# Mutating a minibinder against a Persicobacter YceI-like protein

The target is the lipid/polyisoprenoid-binding YceI-like domain-containing protein from Persicobacter.

Target sequence: MVLLPEGEFKGQLIWDEECEMEVFGTTNVSHFSCYYRHEELEEVRFDLNFQEENQGLAAHLKGAEIAVPIEAFKCRLPGMTKDFRHLLKYKEFPNLKMEMHRLLIPEQGWSSTSADMEVTYEIAGAKKAFTTPVQLEKSKDGQYYISGETAVDIRDFGLEPPVKFLGAVKVEPMVTLKFKMAVQIDRLL

Starting binder: GKITEEEAAAIVRILMDQGYTDPIDVLYMLSGDDDDDDEEYEYDEDDIRLILSVLRRERERRRQ

In silico complex, binder last:
Amino acid sequence: MVLLPEGEFKGQLIWDEECEMEVFGTTNVSHFSCYYRHEELEEVRFDLNFQEENQGLAAHLKGAEIAVPIEAFKCRLPGMTKDFRHLLKYKEFPNLKMEMHRLLIPEQGWSSTSADMEVTYEIAGAKKAFTTPVQLEKSKDGQYYISGETAVDIRDFGLEPPVKFLGAVKVEPMVTLKFKMAVQIDRLL
Amino acid sequence: GKITEEEAAAIVRILMDQGYTDPIDVLYMLSGDDDDDDEEYEYDEDDIRLILSVLRRERERRRQ
């Protein structure tokens, strides 16, 4: 649990080289994951300005969008990576986008169970909004990270669940979008 | 269906010895999905079903 100052305060979400995104799916026979890891030292920062709301704190984010090239995702086999890119229609829609709108922290600070983040994912030209629980974690380096998992139905993005290998592999329409971002919380303004 | 159980077992053992034990991974290794318009040999649905059943048995056997 991270203690937070009283009243309004600031922080930052940081998309840096330790940050990642994962698409996890299941099939009738096994499961798969495709990963994006930010490999460049270039970082992007998004301001968090927390304000008190009756039951806790809220930070509103303006223009806080991450765009991840579909071609930068890798799955465990080259054929799987090729099929993943095709599923997401990467030639027409080259990026998976995550826009972060609002971070809601309970009055007592983050518990082991979560804060909430309001996000919009854009995949294959379709946008869908979610409220996702997120957790604050401390790494070996002493850096704080926020992570979240969102279950999505790919059909809501206009995508058909693949059937491969003459019907032997049927991809479930529900997949999990996972992210990890660095976070810093500043003291009271 | 042109492969025998003995042929499926040989295929499965070769792939497992190379580290491909997950059913999805085995199927990707068999499909050759990069140049499939000129494939000289293709597995049909019965062959795939046999390969997966043999894979399940070989995985269980190696766990012992």

Every structure and outcome here is computed, and none comes from a measurement.

## Round 1

Is the binder likely to gain or lose affinity with D22→Q and Y28→F?

Prediction: Likely to lose a great deal, so the starting design remains the current lead.

Originally, binder loop residue D22 hydrogen-bonds to target S30 and pairs with R76, while Y28, on binder helix 2, hydrogen-bonds to target D83. The variant cannot be placed reliably. Losing the charge, the hydroxyl or both may be responsible.

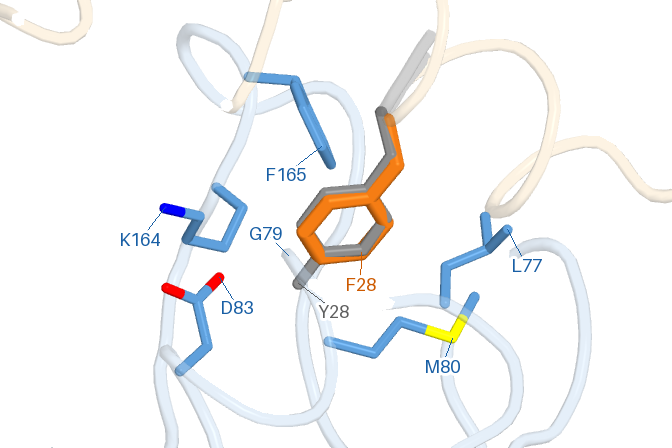
Y28→F near target M80, D83 and F165, with the old side chain gray, the new one orange and target residues blue. These views use one predicted model apiece and draw its polar contacts as dashes; the text follows the consensus of the predictions, so the two can differ.

## Round 2

Would L27→V with I48→L be considered affinity-maturing?

Prediction: No, it erodes affinity sharply and is discarded.

Both positions, on binder helices 2 and 3, still touch target F165, but residue 48 trades target L166 for A168, and binder I24 leaves target V29. Side-chain shape may matter here as well as hydrophobicity.

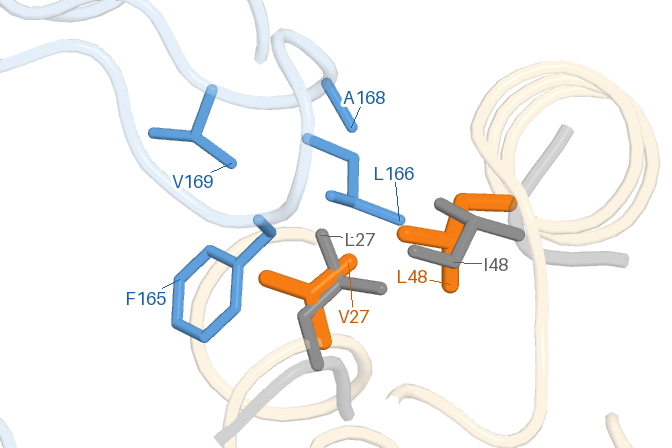
I48→L and L27→V beside target F165, L166, A168 and V169.

## Round 3

Suppose D25→Y, Y43→F and E45→D are introduced. What happens to binding?

Prediction: It probably weakens greatly, and the current lead stays.

D25, on binder helix 2, forms a salt bridge with target R76, whereas binder Y43 and E45 only graze target L166. No dependable complex emerges for the variant. Replacing that acid with a bulky, neutral ring is a plausible cause.

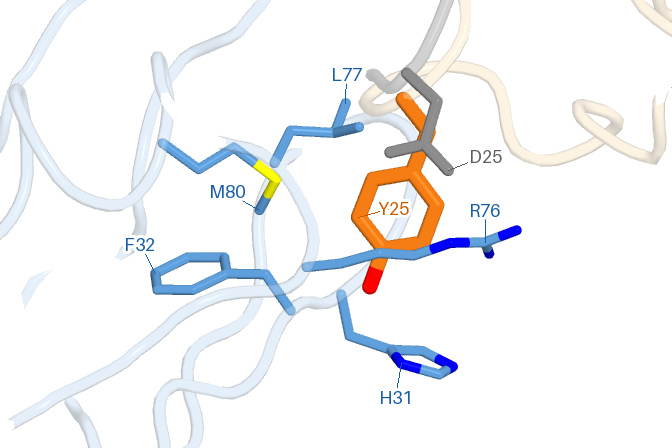
D25→Y near target R76, L77 and M80.

## Round 4

Is I14→R with E45→A affinity-enhancing, affinity-reducing or neutral?

Prediction: Affinity-enhancing, and both mutations enter the current lead.

On binder helix 3, A45 rests against target L166, which glutamate hardly reached. A small nonpolar group may suit that leucine better than a charge does. Position 14, on binder helix 1, makes no lasting contact either way, though it could contribute indirectly.

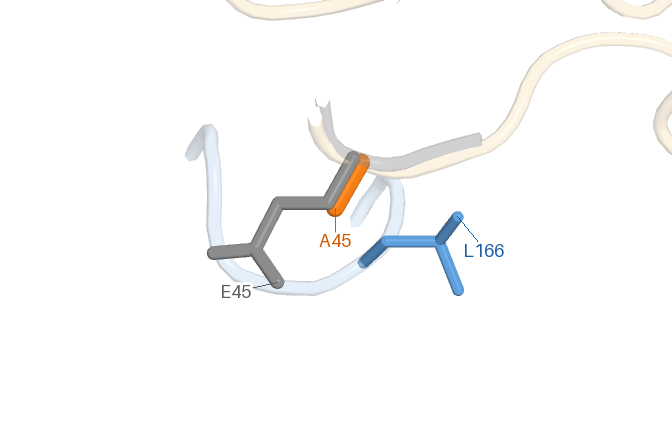
E45→A beside target L166.

## Round 5

If we make Y28→R and D34→E, do we lose affinity?

Prediction: Yes, affinity falls, so neither is kept.

Binder R28 forms a salt bridge with target D83 but lacks the tyrosine's packing against M80. Binder loop residue 34 also loses its backbone hydrogen bond to target K82. The new charge pair apparently cannot cover these losses.

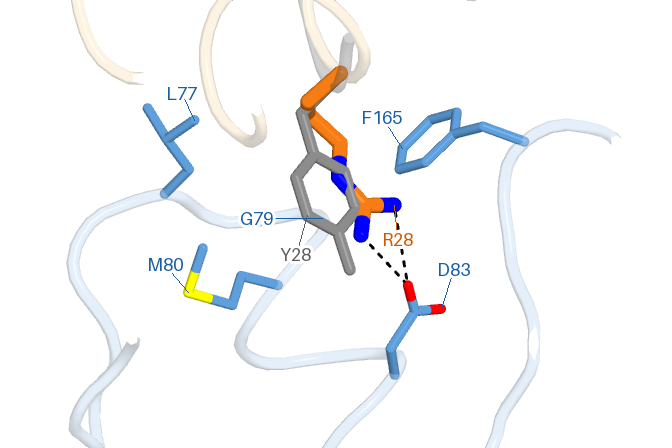
Y28→R among target L77, G79, M80, D83 and F165.

## Round 6

Do T21→S, D35→A and D36→E make this a weaker binder?

Prediction: Not weaker, just about equivalent, and the current lead stands.

None of these binder loop positions holds the target steadily, before or after. Binder D34 gains a hydrogen bond to the backbone of target G79, without evident benefit.

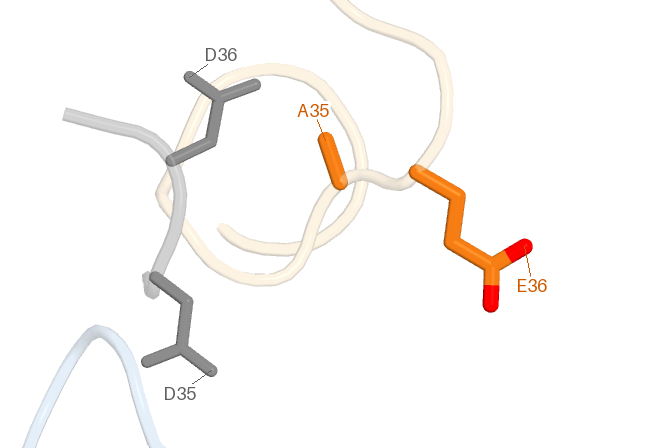
D35→A and D36→E, with the old binder laid onto the new pose and no target residue close enough to draw.

## Round 7

Is a variant with D34→M, D37→Y and Y41→I likely to gain or lose affinity?

Prediction: Likely neither, and it is not adopted.

Binder residue 34 exchanges its backbone bond to target K82 for packing against P78, perhaps an even trade. Binder loop positions 37 and 41 remain unengaged. Binder A45 loses target L166, suggesting that this contact is dispensable.

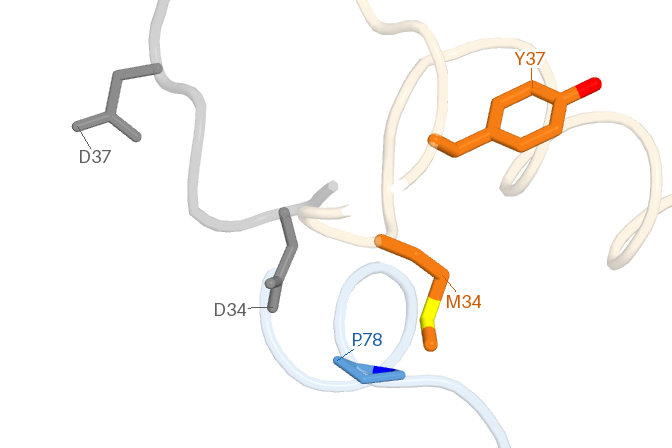
D34→M and D37→Y with target P78, the old binder laid onto the new pose.

## Round 8

Would P23→Q, D25→S and Y43→V mature affinity?

Prediction: No, they erode it severely and are dropped.

Binder S25 offers target R76 a hydrogen bond in place of a salt bridge, and binder D22 loses its bond to target S30. Binder positions 23 and 43 keep their contacts. As in round 3, the missing acid is a reasonable suspect.

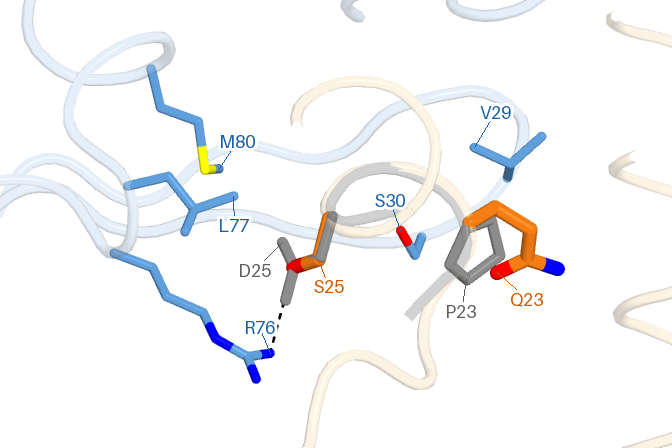
D25→S and P23→Q near target V29, S30, R76 and L77.

## Round 9

Suppose the binder receives I24→L, S31→R and Y41→M. How does binding respond?

Prediction: It likely improves, and all three join the current lead.

On binder helix 2, S31 only brushed target F165. R31 lies against it, pairs with target D83 and hydrogen-bonds to the G79 backbone, despite the nearby positive charge of K164. Binder L24 swaps target T27 for M80, and binder loop residue M41 reaches target F165. Any of the three mutations could contribute.

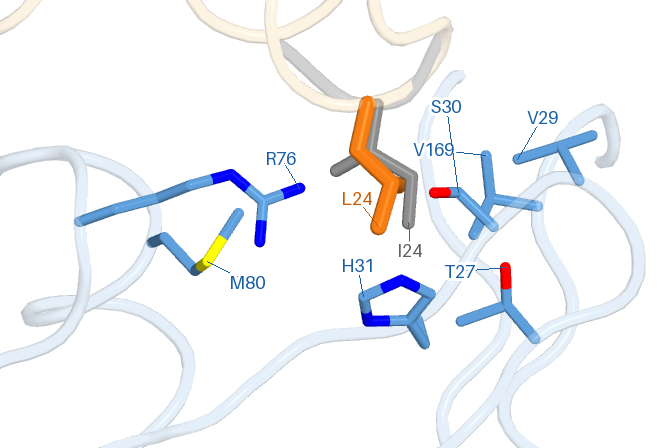
I24→L among target T27, V29, S30, M80 and V169.

## Round 10

Should D36→E with I48→V be classed as enhancing, reducing or neutral for affinity?

Prediction: Neutral, leaving the current lead unchanged.

Binder residue 36 stays at the fringe of the interface. Binder I48 packed against target F165 and L166, while the smaller valine only skims F165 and A168. That lighter contact seems tolerable.

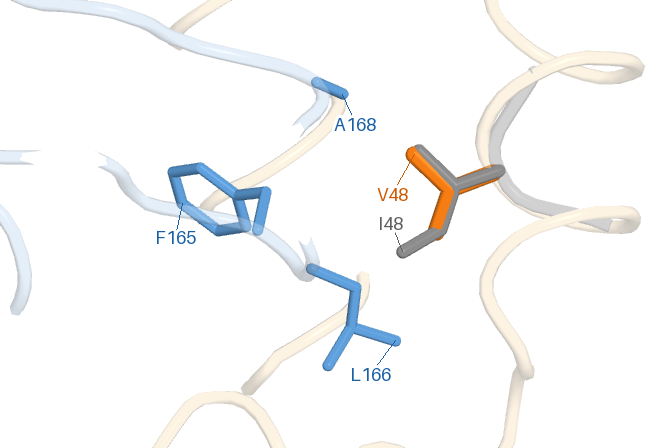
I48→V beside target F165, L166 and A168.

## Round 11

If we combine M29→K, D36→E and I48→V, do we lose affinity?

Prediction: No, affinity is roughly kept, but the variant is not carried forward.

Only M29→K distinguishes this from round 10. The lysine, on binder helix 2, scarcely reaches target L77, and methionine had no stable contact, which fits the lack of effect.

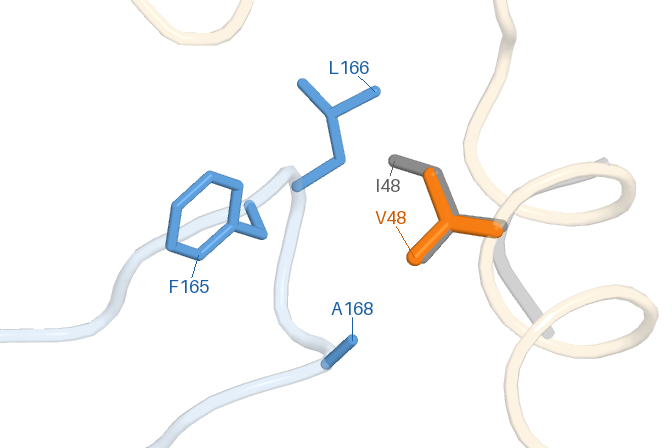
I48→V near target F165, L166 and A168.

## Round 12

Is the binder weaker with D22→L, P23→F and L27→Q?

Prediction: Yes, much weaker, so the current lead stays.

The mutations remove the acid facing target R76, replace the proline against target V29 and put a polar group where leucine met target F165. Each could hurt, but without a trustworthy model of the complex the cause stays open.

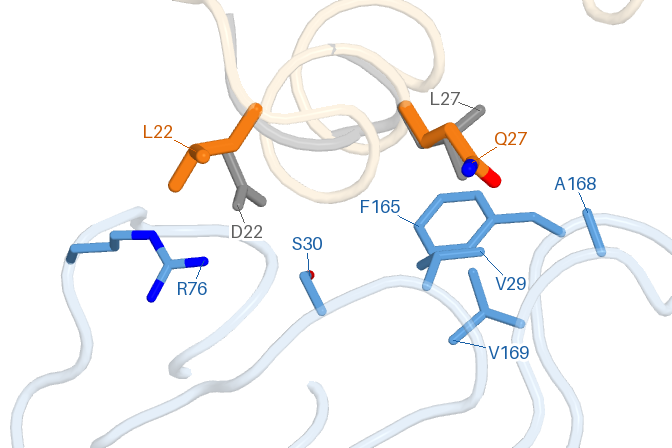
L27→Q and D22→L near target V29, S30, R76 and F165.

## Round 13

Are D22→N, L27→I and R31→Q likely to raise or lower affinity?

Prediction: Likely to lower it greatly, and none is kept.

Binder N22 still hydrogen-bonds to target S30 but loses the bridge to R76, and binder Q31 gives up target D83 and G79. Binder I27 adds packing against target V29 and V169. The loss of charge pairing may outweigh anything this packing offers.

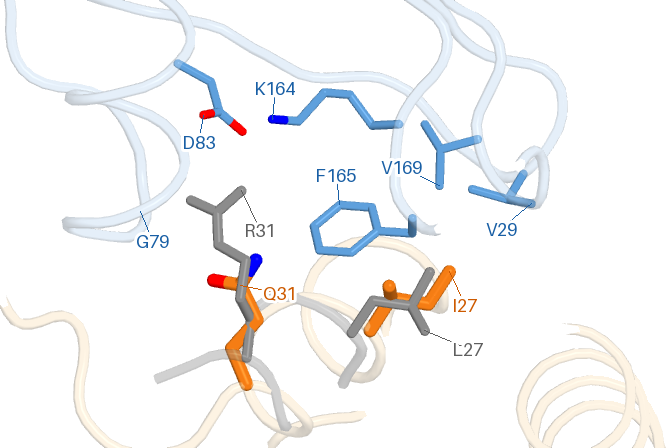
R31→Q and L27→I near target V29, G79, D83, F165 and V169.

## Round 14

Would D22→E, L24→Y and L27→F count as affinity maturation?

Prediction: No, affinity erodes steeply, and the set is rejected.

Binder E22 keeps its charge but engages target S30 and H31 without bridging to R76. The new rings find additional partners, yet binder Y28 loses target F165 and binder R31 loses target G79. The larger side chains may disturb how helix 2 sits.

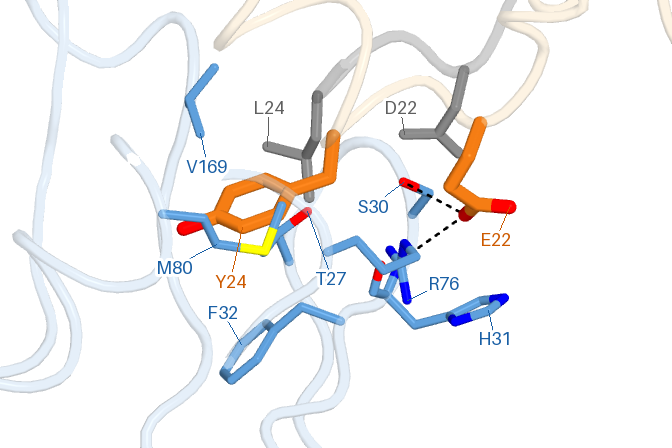
L24→Y and D22→E among target S30, H31, F32, R76 and M80.

## Round 15

Suppose I48→K and L52→F are made. What becomes of binding?

Prediction: It probably weakens a great deal, so the current lead is retained.

On binder helix 3, K48 abandons target F165 and L166, while F52 makes firmer contact with target A168. A charge probably suits this nonpolar patch poorly, although the added ring may share the blame.

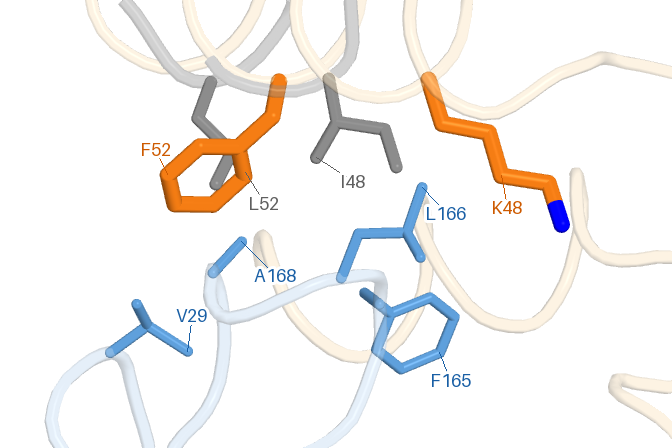
I48→K and L52→F near target F165, L166 and A168.

## Round 16

Is D22→K with R31→H affinity-enhancing, affinity-reducing or neutral?

Prediction: Strongly affinity-reducing, and both are dropped.

Binder K22 puts a positive charge beside target R76, presumably turning attraction into repulsion. Binder H31 still touches target F165 but loses the arginine's bonds to D83 and G79.

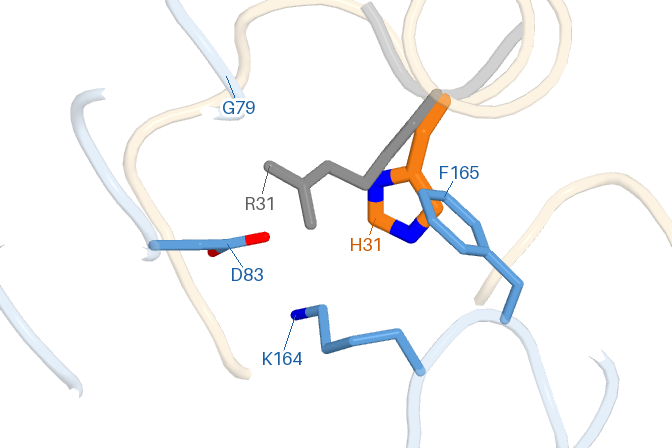
R31→H near target G79, D83, K164 and F165.

## Round 17

If we make D35→A, D36→E and I48→V, do we lose affinity?

Prediction: No, we gain it, and this becomes the current lead.

The binder's previously unengaged residue 35 now hydrogen-bonds through its backbone to target K82, and binder E36 forms a salt bridge with the same lysine. Binder V48 again only skims the target. Round 10 differs solely in lacking D35→A, so alanine appears to help, perhaps by letting the loop settle. The benefit seems to depend on context, since round 6 includes both loop mutations without a gain.

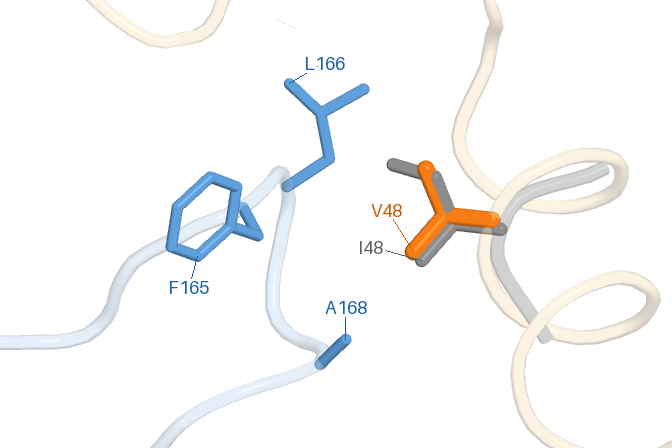
I48→V with target F165, L166 and A168.

## What the predictions favor

The round 17 design is the best overall and is predicted to bind far better than the start. It carries I14→R, I24→L, S31→R, D35→A, D36→E, Y41→M, E45→A and I48→V.

Final binder: GKITEEEAAAIVRRLMDQGYTDPLDVLYMLRGDDAEDDEEMEYDADDVRLILSVLRRERERRRQ

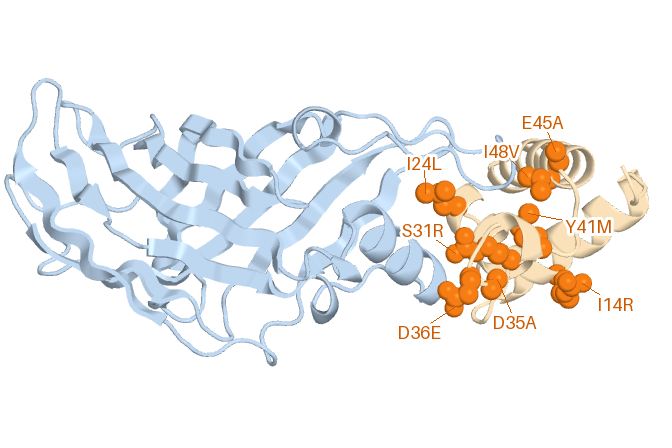
The final complex, with the target pale blue, the binder pale orange and side chains that differ from the start as orange spheres.

Binder helix 2 and its flanking loops carry this confidently modelled interface. The predictions favor aspartates at binder positions 22 and 25 to pair with target R76. They favor nonpolar binder residues P23, L24 and L27 against the patch formed by target V29, M80, F165 and V169. Binder Y28 and R31 each combine packing on target F165 with a polar bond to D83.

In the following binder loop, the preferred arrangement has the A35 backbone and acidic E36 holding target K82, acidic D38 pairing with target K164, and nonpolar M41 covering target F165 and L166. Binder position 48 accepts isoleucine or valine.

Because mutations come in groups, individual warnings are inferences. Still, the predictions argue against replacing binder D22 or D25, exchanging Y28 or L27, giving up R31, or placing a charge at position 48.